# Substitutions in a nanobody designed against the thioesterase PaaI

The target was the hydroxyphenylacetyl-CoA thioesterase PaaI, from the Terrabacteria group.

Target sequence: MQHLGMRLVDATLGAATVEMTVTDDMLNFHGTANGGAVFALADVAFAVASNSHGVPAVGVQMTISYMAPAGAGDRLVATAMEERRTRRLAWYRIEVRRDETLLALAHGLVYRMEADLPKEVRPDAATKPREKGGSR

Starting nanobody, numbered sequentially along the chain: EVQLLESGGGLVQPGGSLRLSCAASGRDFFIPRMAWFRQAPGKERELVSEITYVGKTKYADSVKGRFTISRDNSKNTLYLQMNSLKPEDTAVYYCNANVVIGSSVDEYWGQGTLVTVSS

All structures here, and all verdicts on whether binding rose, fell or held steady, came from computation rather than measurement.

Round 1. Val105Leu, in the nanobody's CDR3 loop, was predicted to be harmless, ranking about level with the start. Valine lay against Asn51 in a target helix. The longer leucine kept that contact and also reached the target's Pro56 as the pose shifted. The extra reach brought no clear benefit, so the starting sequence remained the working design.

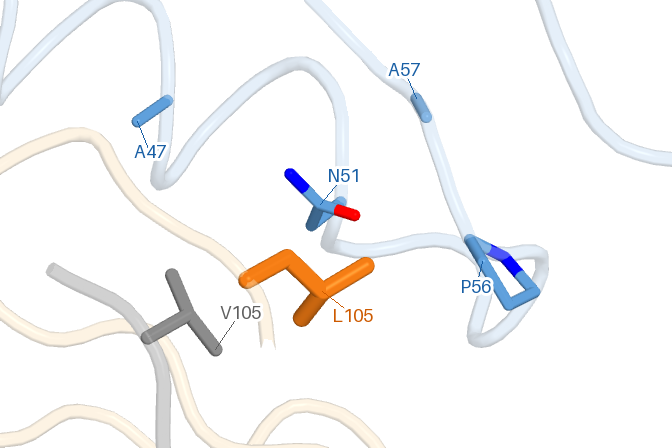
Val105Leu with the target's Ala47, Asn51, Pro56 and Ala57, showing the old side chain in gray, the new one in orange and target residues in blue. Dashes in these pictures mark polar contacts in a single prediction; the text goes by what most predictions agree on, which may be fewer bonds.

Round 2. Gly102Tyr, also in CDR3, underperformed in silico and was dropped. The glycine only grazed the target's Gln2 and Val44, and with tyrosine the complex could not be modelled reliably. A large ring may not have fitted there, or the loop may have needed the backbone freedom that glycine allows.

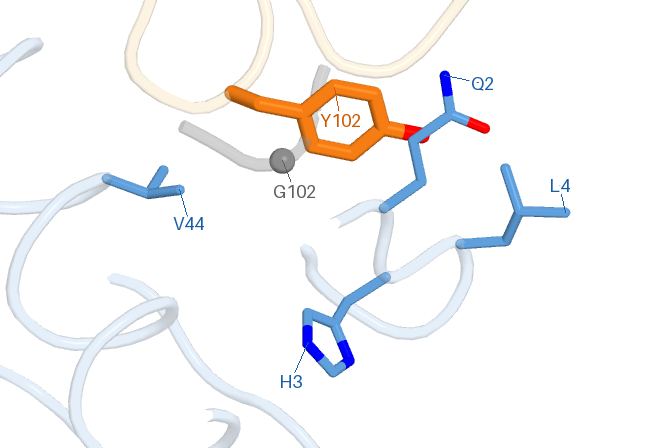
Gly102Tyr with the target's Gln2, His3, Leu4 and Val44.

Round 3. Asn98Arg ranked worse than the working design. This CDR3 asparagine had only marginal contact with the target's Pro56, and the arginine variant had no dependable placement. A long, charged side chain might have been hard to accommodate near the base of the loop, but so faint a contact did not explain the result.

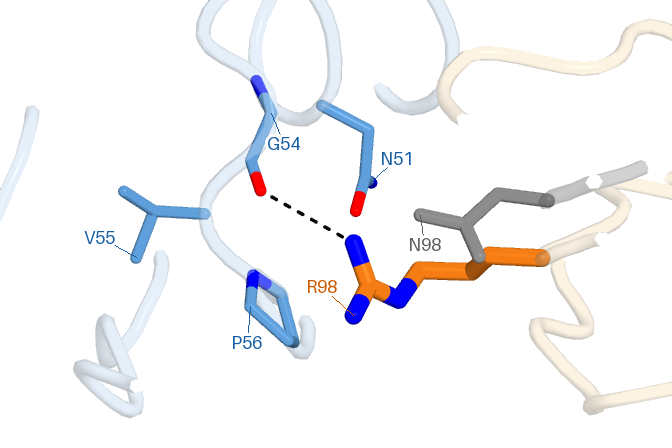
Asn98Arg with the target's Asn51, Gly54, Val55 and Pro56.

Round 4. Arg33Met, in CDR1, was predicted to weaken binding. Arginine just brushed Gly54 in a target loop, and with methionine the binding mode became uncertain. Methionine kept much of the length but gave up the charge and the hydrogen-bond donors, which may have mattered more than the light contact suggested.

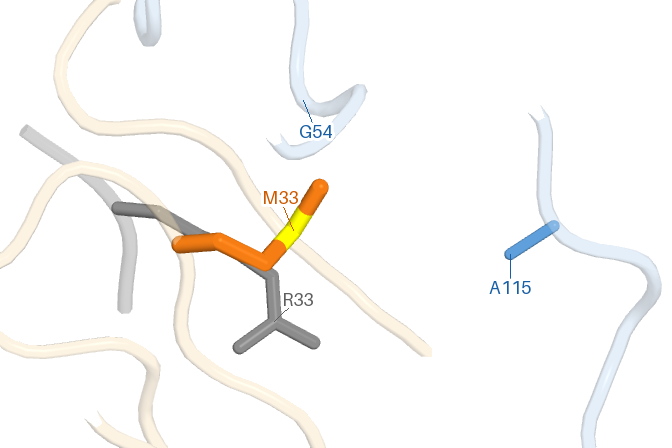
Arg33Met with the target's Gly54 and Ala115.

Round 5. Val105Asn was predicted to be harmful. Where valine had rested against the target's Asn51, asparagine left the nanobody without a trustworthy pose. Since leucine had been tolerated, the position seemed to prefer a nonpolar side chain, even though its partner on the target was polar.

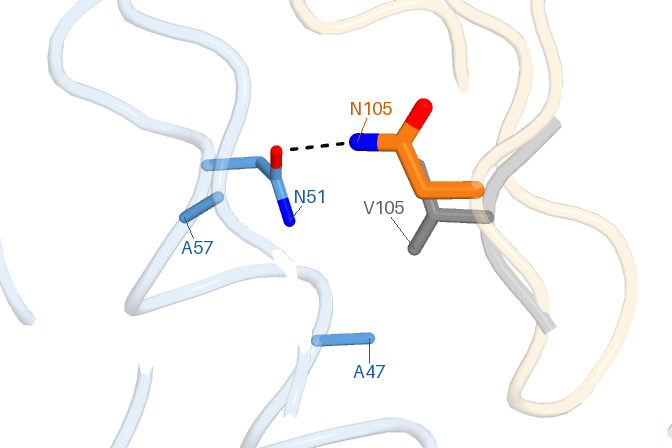
Val105Asn with the target's Ala47, Asn51 and Ala57.

Round 6. Tyr53Arg, in CDR2, ranked below the working design. The tyrosine sat against Ala11 on a target strand, whereas the arginine variant could not be placed with confidence. An alanine methyl group suits an aromatic face and offers nothing to a positive charge, which probably counted against the substitution.

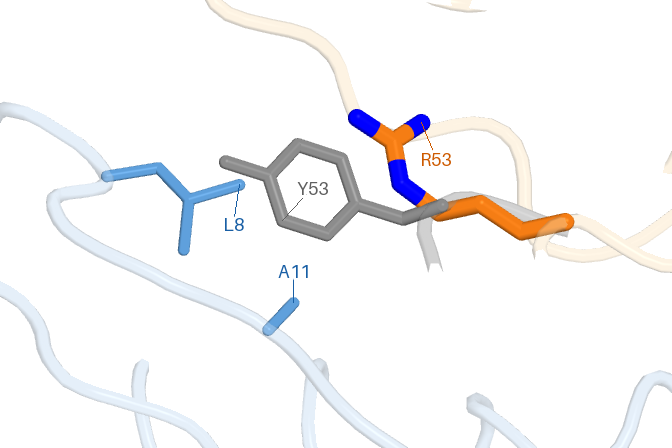
Tyr53Arg with the target's Leu8 and Ala11.

Round 7. Arg33Thr also underperformed in silico. The light touch between this CDR1 arginine and the target's Gly54 gave way to an unresolved binding mode. With both a long nonpolar residue and a short polar one falling behind, arginine's combination of reach and charge looked useful, although no charged partner was evident.

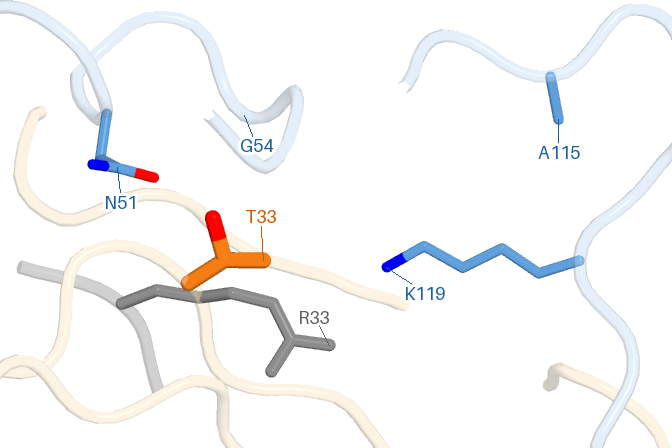
Arg33Thr with the target's Asn51, Gly54, Ala115 and Lys119.

Round 8. For Phe30Ala, in CDR1, the prediction was weaker binding. The phenylalanine ring lay against Leu8 on a target strand and Val48 on a target helix. With only a methyl group left, no convincing pose emerged. The ring was probably an anchor, covering a hydrophobic patch that alanine was too small to span.

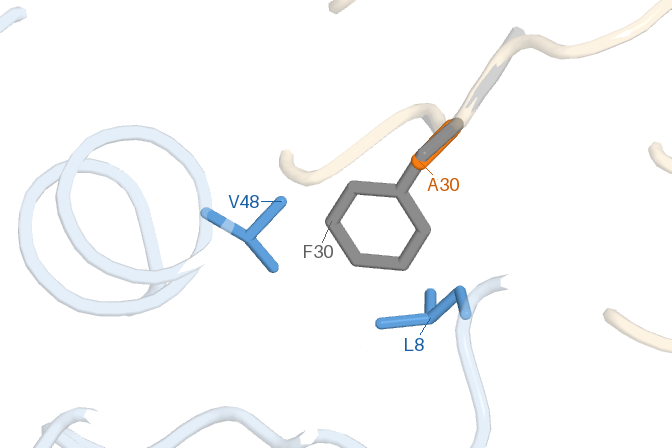
Phe30Ala with the target's Leu8 and Val48.

Round 9. Gly102Met ranked worse and was set aside. Glycine had skimmed the target's Gln2 and Val44, and methionine, like tyrosine, gave no reliable complex. Methionine is slimmer and more flexible than tyrosine, so the difficulty apparently went beyond fitting a rigid ring into this part of CDR3.

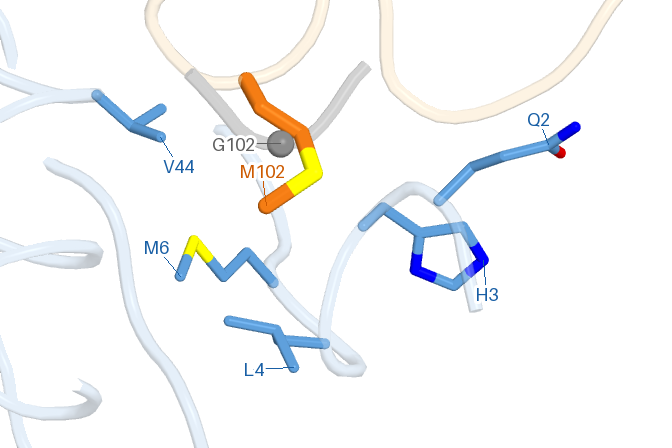
Gly102Met with the target's Gln2, His3, Leu4, Met6 and Val44.

Round 10. Pro32Asn, in CDR1, was predicted to weaken binding. Proline nestled against the target's Asn51, while the asparagine variant had no well-defined position on the target. Proline supplies a small nonpolar surface and restrains the backbone, and losing either property could have unsettled the loop that also carried Phe30.

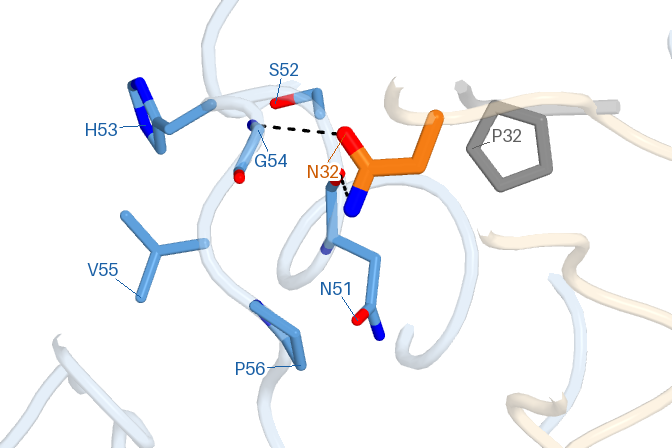
Pro32Asn with the target's Asn51, Ser52, His53, Gly54, Val55 and Pro56.

Round 11. Gly102Pro underperformed the working design in silico. Once again, replacing the glycine beside the target's Gln2 and Val44 left the pose in doubt. Aromatic, flexible and compact cyclic residues had now all ranked worse, suggesting that CDR3 needed either glycine's backbone angles or its lack of a side chain.

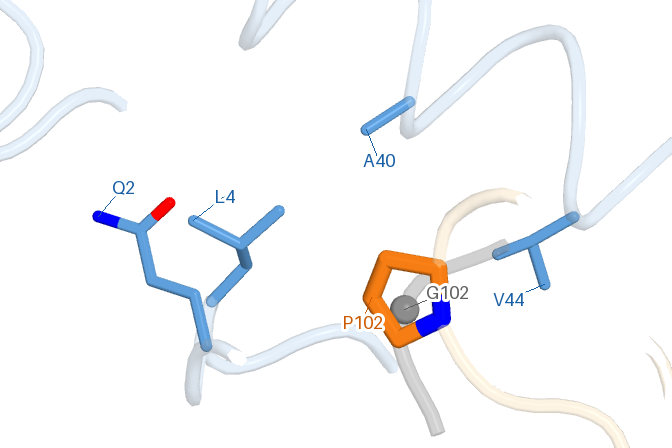
Gly102Pro with the target's Gln2, Leu4, Ala40 and Val44.

Round 12. Val54Ile, in CDR2, was predicted to be harmful, so the starting sequence stayed in place. Valine made a hydrophobic contact with Leu13 in a target loop, and the isoleucine variant could not be positioned reliably. The two side chains differ by a single carbon. A snug fit was one possible reason, but the contacts did not settle it.

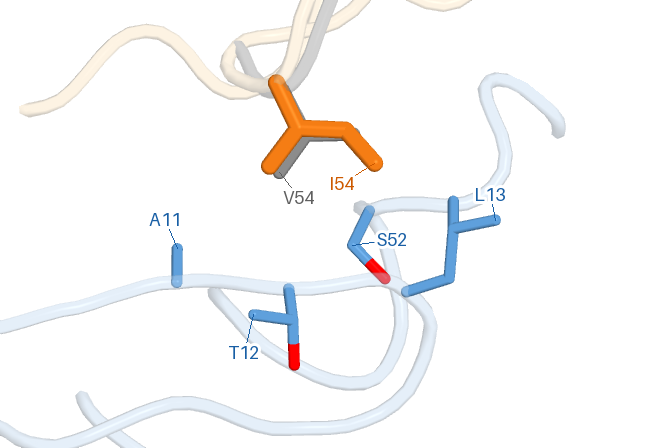
Val54Ile, with the variant laid onto the earlier design's pose, beside the target's Ala11, Thr12, Leu13 and Ser52.

Round 13. Thr52Ile, in CDR2, outperformed the start in silico by a wide margin and became the working design. Threonine had hardly reached His53 in a target loop, whereas isoleucine settled against it. Isoleucine keeps threonine's branched shape but replaces the hydroxyl with an ethyl group, which probably made a better surface for the histidine ring. The pose shifted too: the nanobody's Arg33 closed onto the target's Gly54 and its Trp109 met Pro129, while its Val100 left Ala47. Some of the gain may have come from this wider rearrangement.

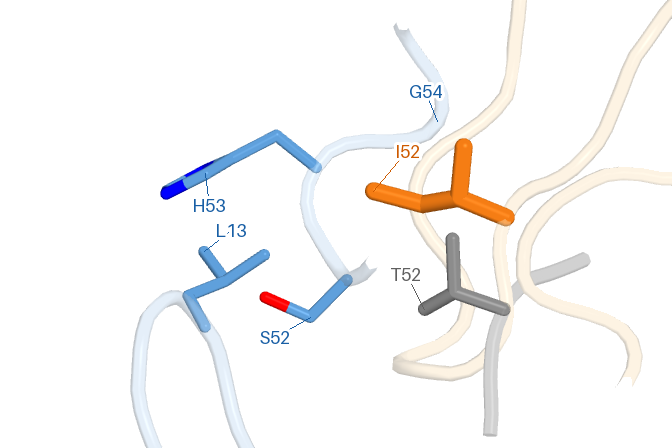
Thr52Ile with the target's Leu13, Ser52, His53 and Gly54.

Round 14. Ser103Phe, in CDR3, ranked far worse than the Thr52Ile working design and was discarded. In that design the serine formed hydrogen bonds with the target's Asp43 and Arg136. Phenylalanine still touched Asp43 but made neither bond. As the pose moved, the nanobody's Val105 gained contact with the target's Pro56, and its Trp109 lost Pro129. Putting a bulky nonpolar ring in place of a hydroxyl beside charged residues was the likely cost.

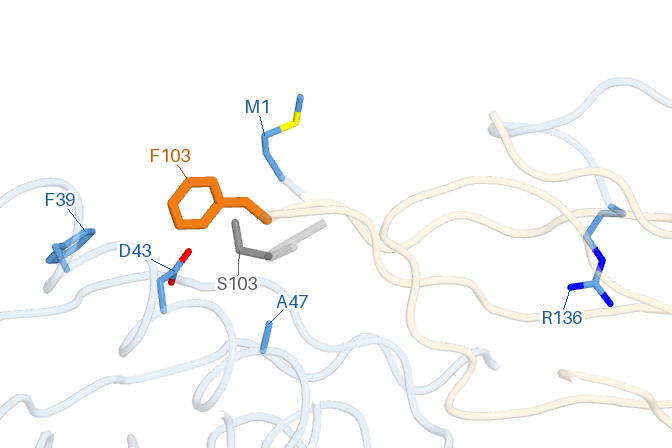
Ser103Phe with the target's Met1, Phe39, Asp43, Ala47 and Arg136.

Round 15. Asp28Asn, in CDR1, was predicted to leave binding about the same and was not carried forward. Aspartate lay against the target's His3, while asparagine, in a shifted pose, had no lasting contact with the target. Neither the negative charge nor the His3 contact appeared to be essential.

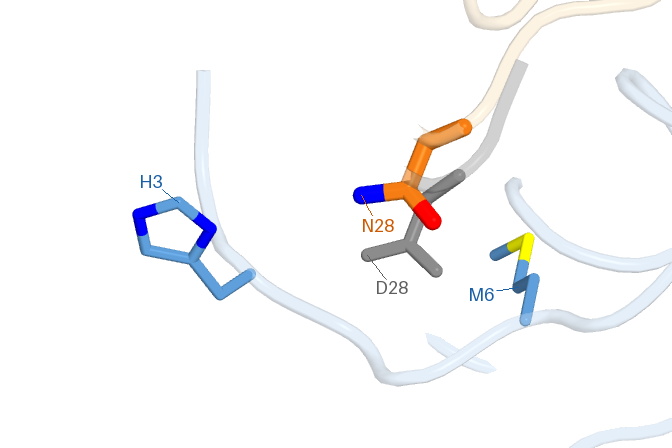
Asp28Asn with the target's His3 and Met6.

Round 16. Asp28Gln was predicted to strengthen binding and joined Thr52Ile in the working design. Glutamine also gave up aspartate's contact with the target's His3 and found no stable partner. In the shifted pose, however, the neighbouring nanobody residue Phe29 came to rest on the target's Leu8, Val44 and Val48, while Trp109 lost the target's Pro129. The benefit therefore seemed indirect, arising from an aromatic ring newly placed on a hydrophobic patch. Removing the charge could not explain it alone, because asparagine had done that without a gain.

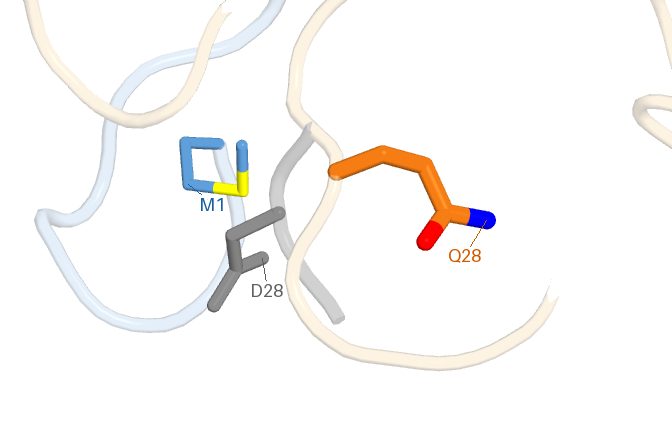
Asp28Gln, with the old binder laid onto the new pose, beside the target's Met1.

Round 17. Arg33Leu, in CDR1, underperformed the working design by a large margin in silico and was rejected. Both arginine and leucine lay against the target's Gly54, although the pose shifted, so the contacts did not account for the drop. Together with the methionine and threonine results, this suggested a role for arginine's charged, hydrogen-bonding tip that simple contact could not replace.

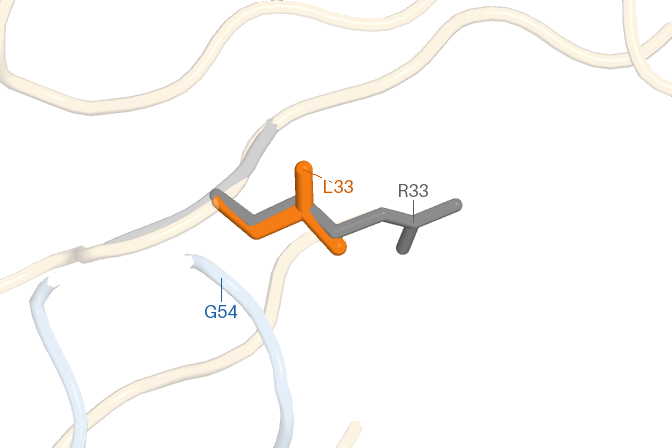
Arg33Leu, with the old binder laid onto the new pose, beside the target's Gly54.

The best design overall carried Asp28Gln/Thr52Ile. It ranked far better than the start, and its interface was predicted with confidence.

Final nanobody: EVQLLESGGGLVQPGGSLRLSCAASGRQFFIPRMAWFRQAPGKERELVSEIIYVGKTKYADSVKGRFTISRDNSKNTLYLQMNSLKPEDTAVYYCNANVVIGSSVDEYWGQGTLVTVSS

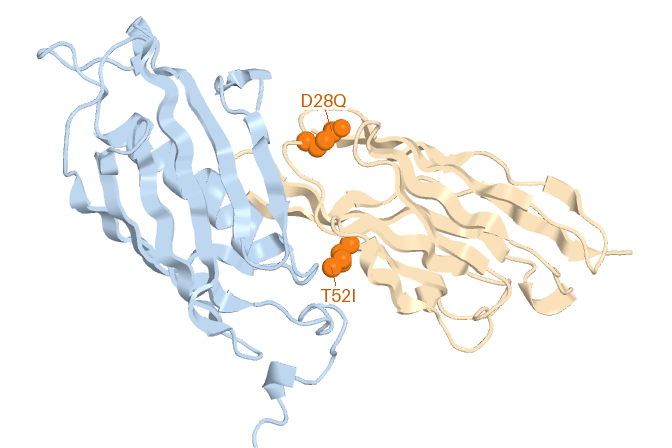
The whole final complex, with the target in pale blue, the binder in pale orange and the side chains that differ from the start as orange spheres.

Against this target, the predictions favored aromatic CDR1 side chains on the hydrophobic patch around the target's Leu8 and Val48. In the final model, the nanobody's Phe29 covered those residues along with Met6, Arg7, Val18 and Val44, while its Phe30 shared the patch and extended to Ala11 and Ser52. Glutamine was preferred at nanobody position 28, apparently for its effect on the placement of Phe29.

In CDR2, the predictions favored closely fitted hydrophobic and aromatic residues: Ile52 against the target's His53, Tyr53 against Ala11, and Val54 against Thr12 and Leu13. The nanobody's Lys56 also touched Leu13 but was never varied. The target's Asn51 was met by the nanobody's nonpolar Pro32, Val100 and Val105, and leucine had been an acceptable alternative at 105. Polar side chains were favored at Ser103, whose small hydroxyl bonded to the target's Asp43, and at Arg33, beside the target's Gly54.

The predictions argued against replacing the nanobody's Arg33 or Gly102, shrinking Phe30, enlarging Val54, or putting asparagine at 32 or 105, arginine at 53 or 98, or a bulky ring at 103. Most of these were tested only in the starting design and left the pose uncertain, so their structural causes remained tentative. Overall, the computations favored fuller nonpolar contact at the target's His53 and its Leu8 patch, with the hydrogen bond to its Asp43 preserved.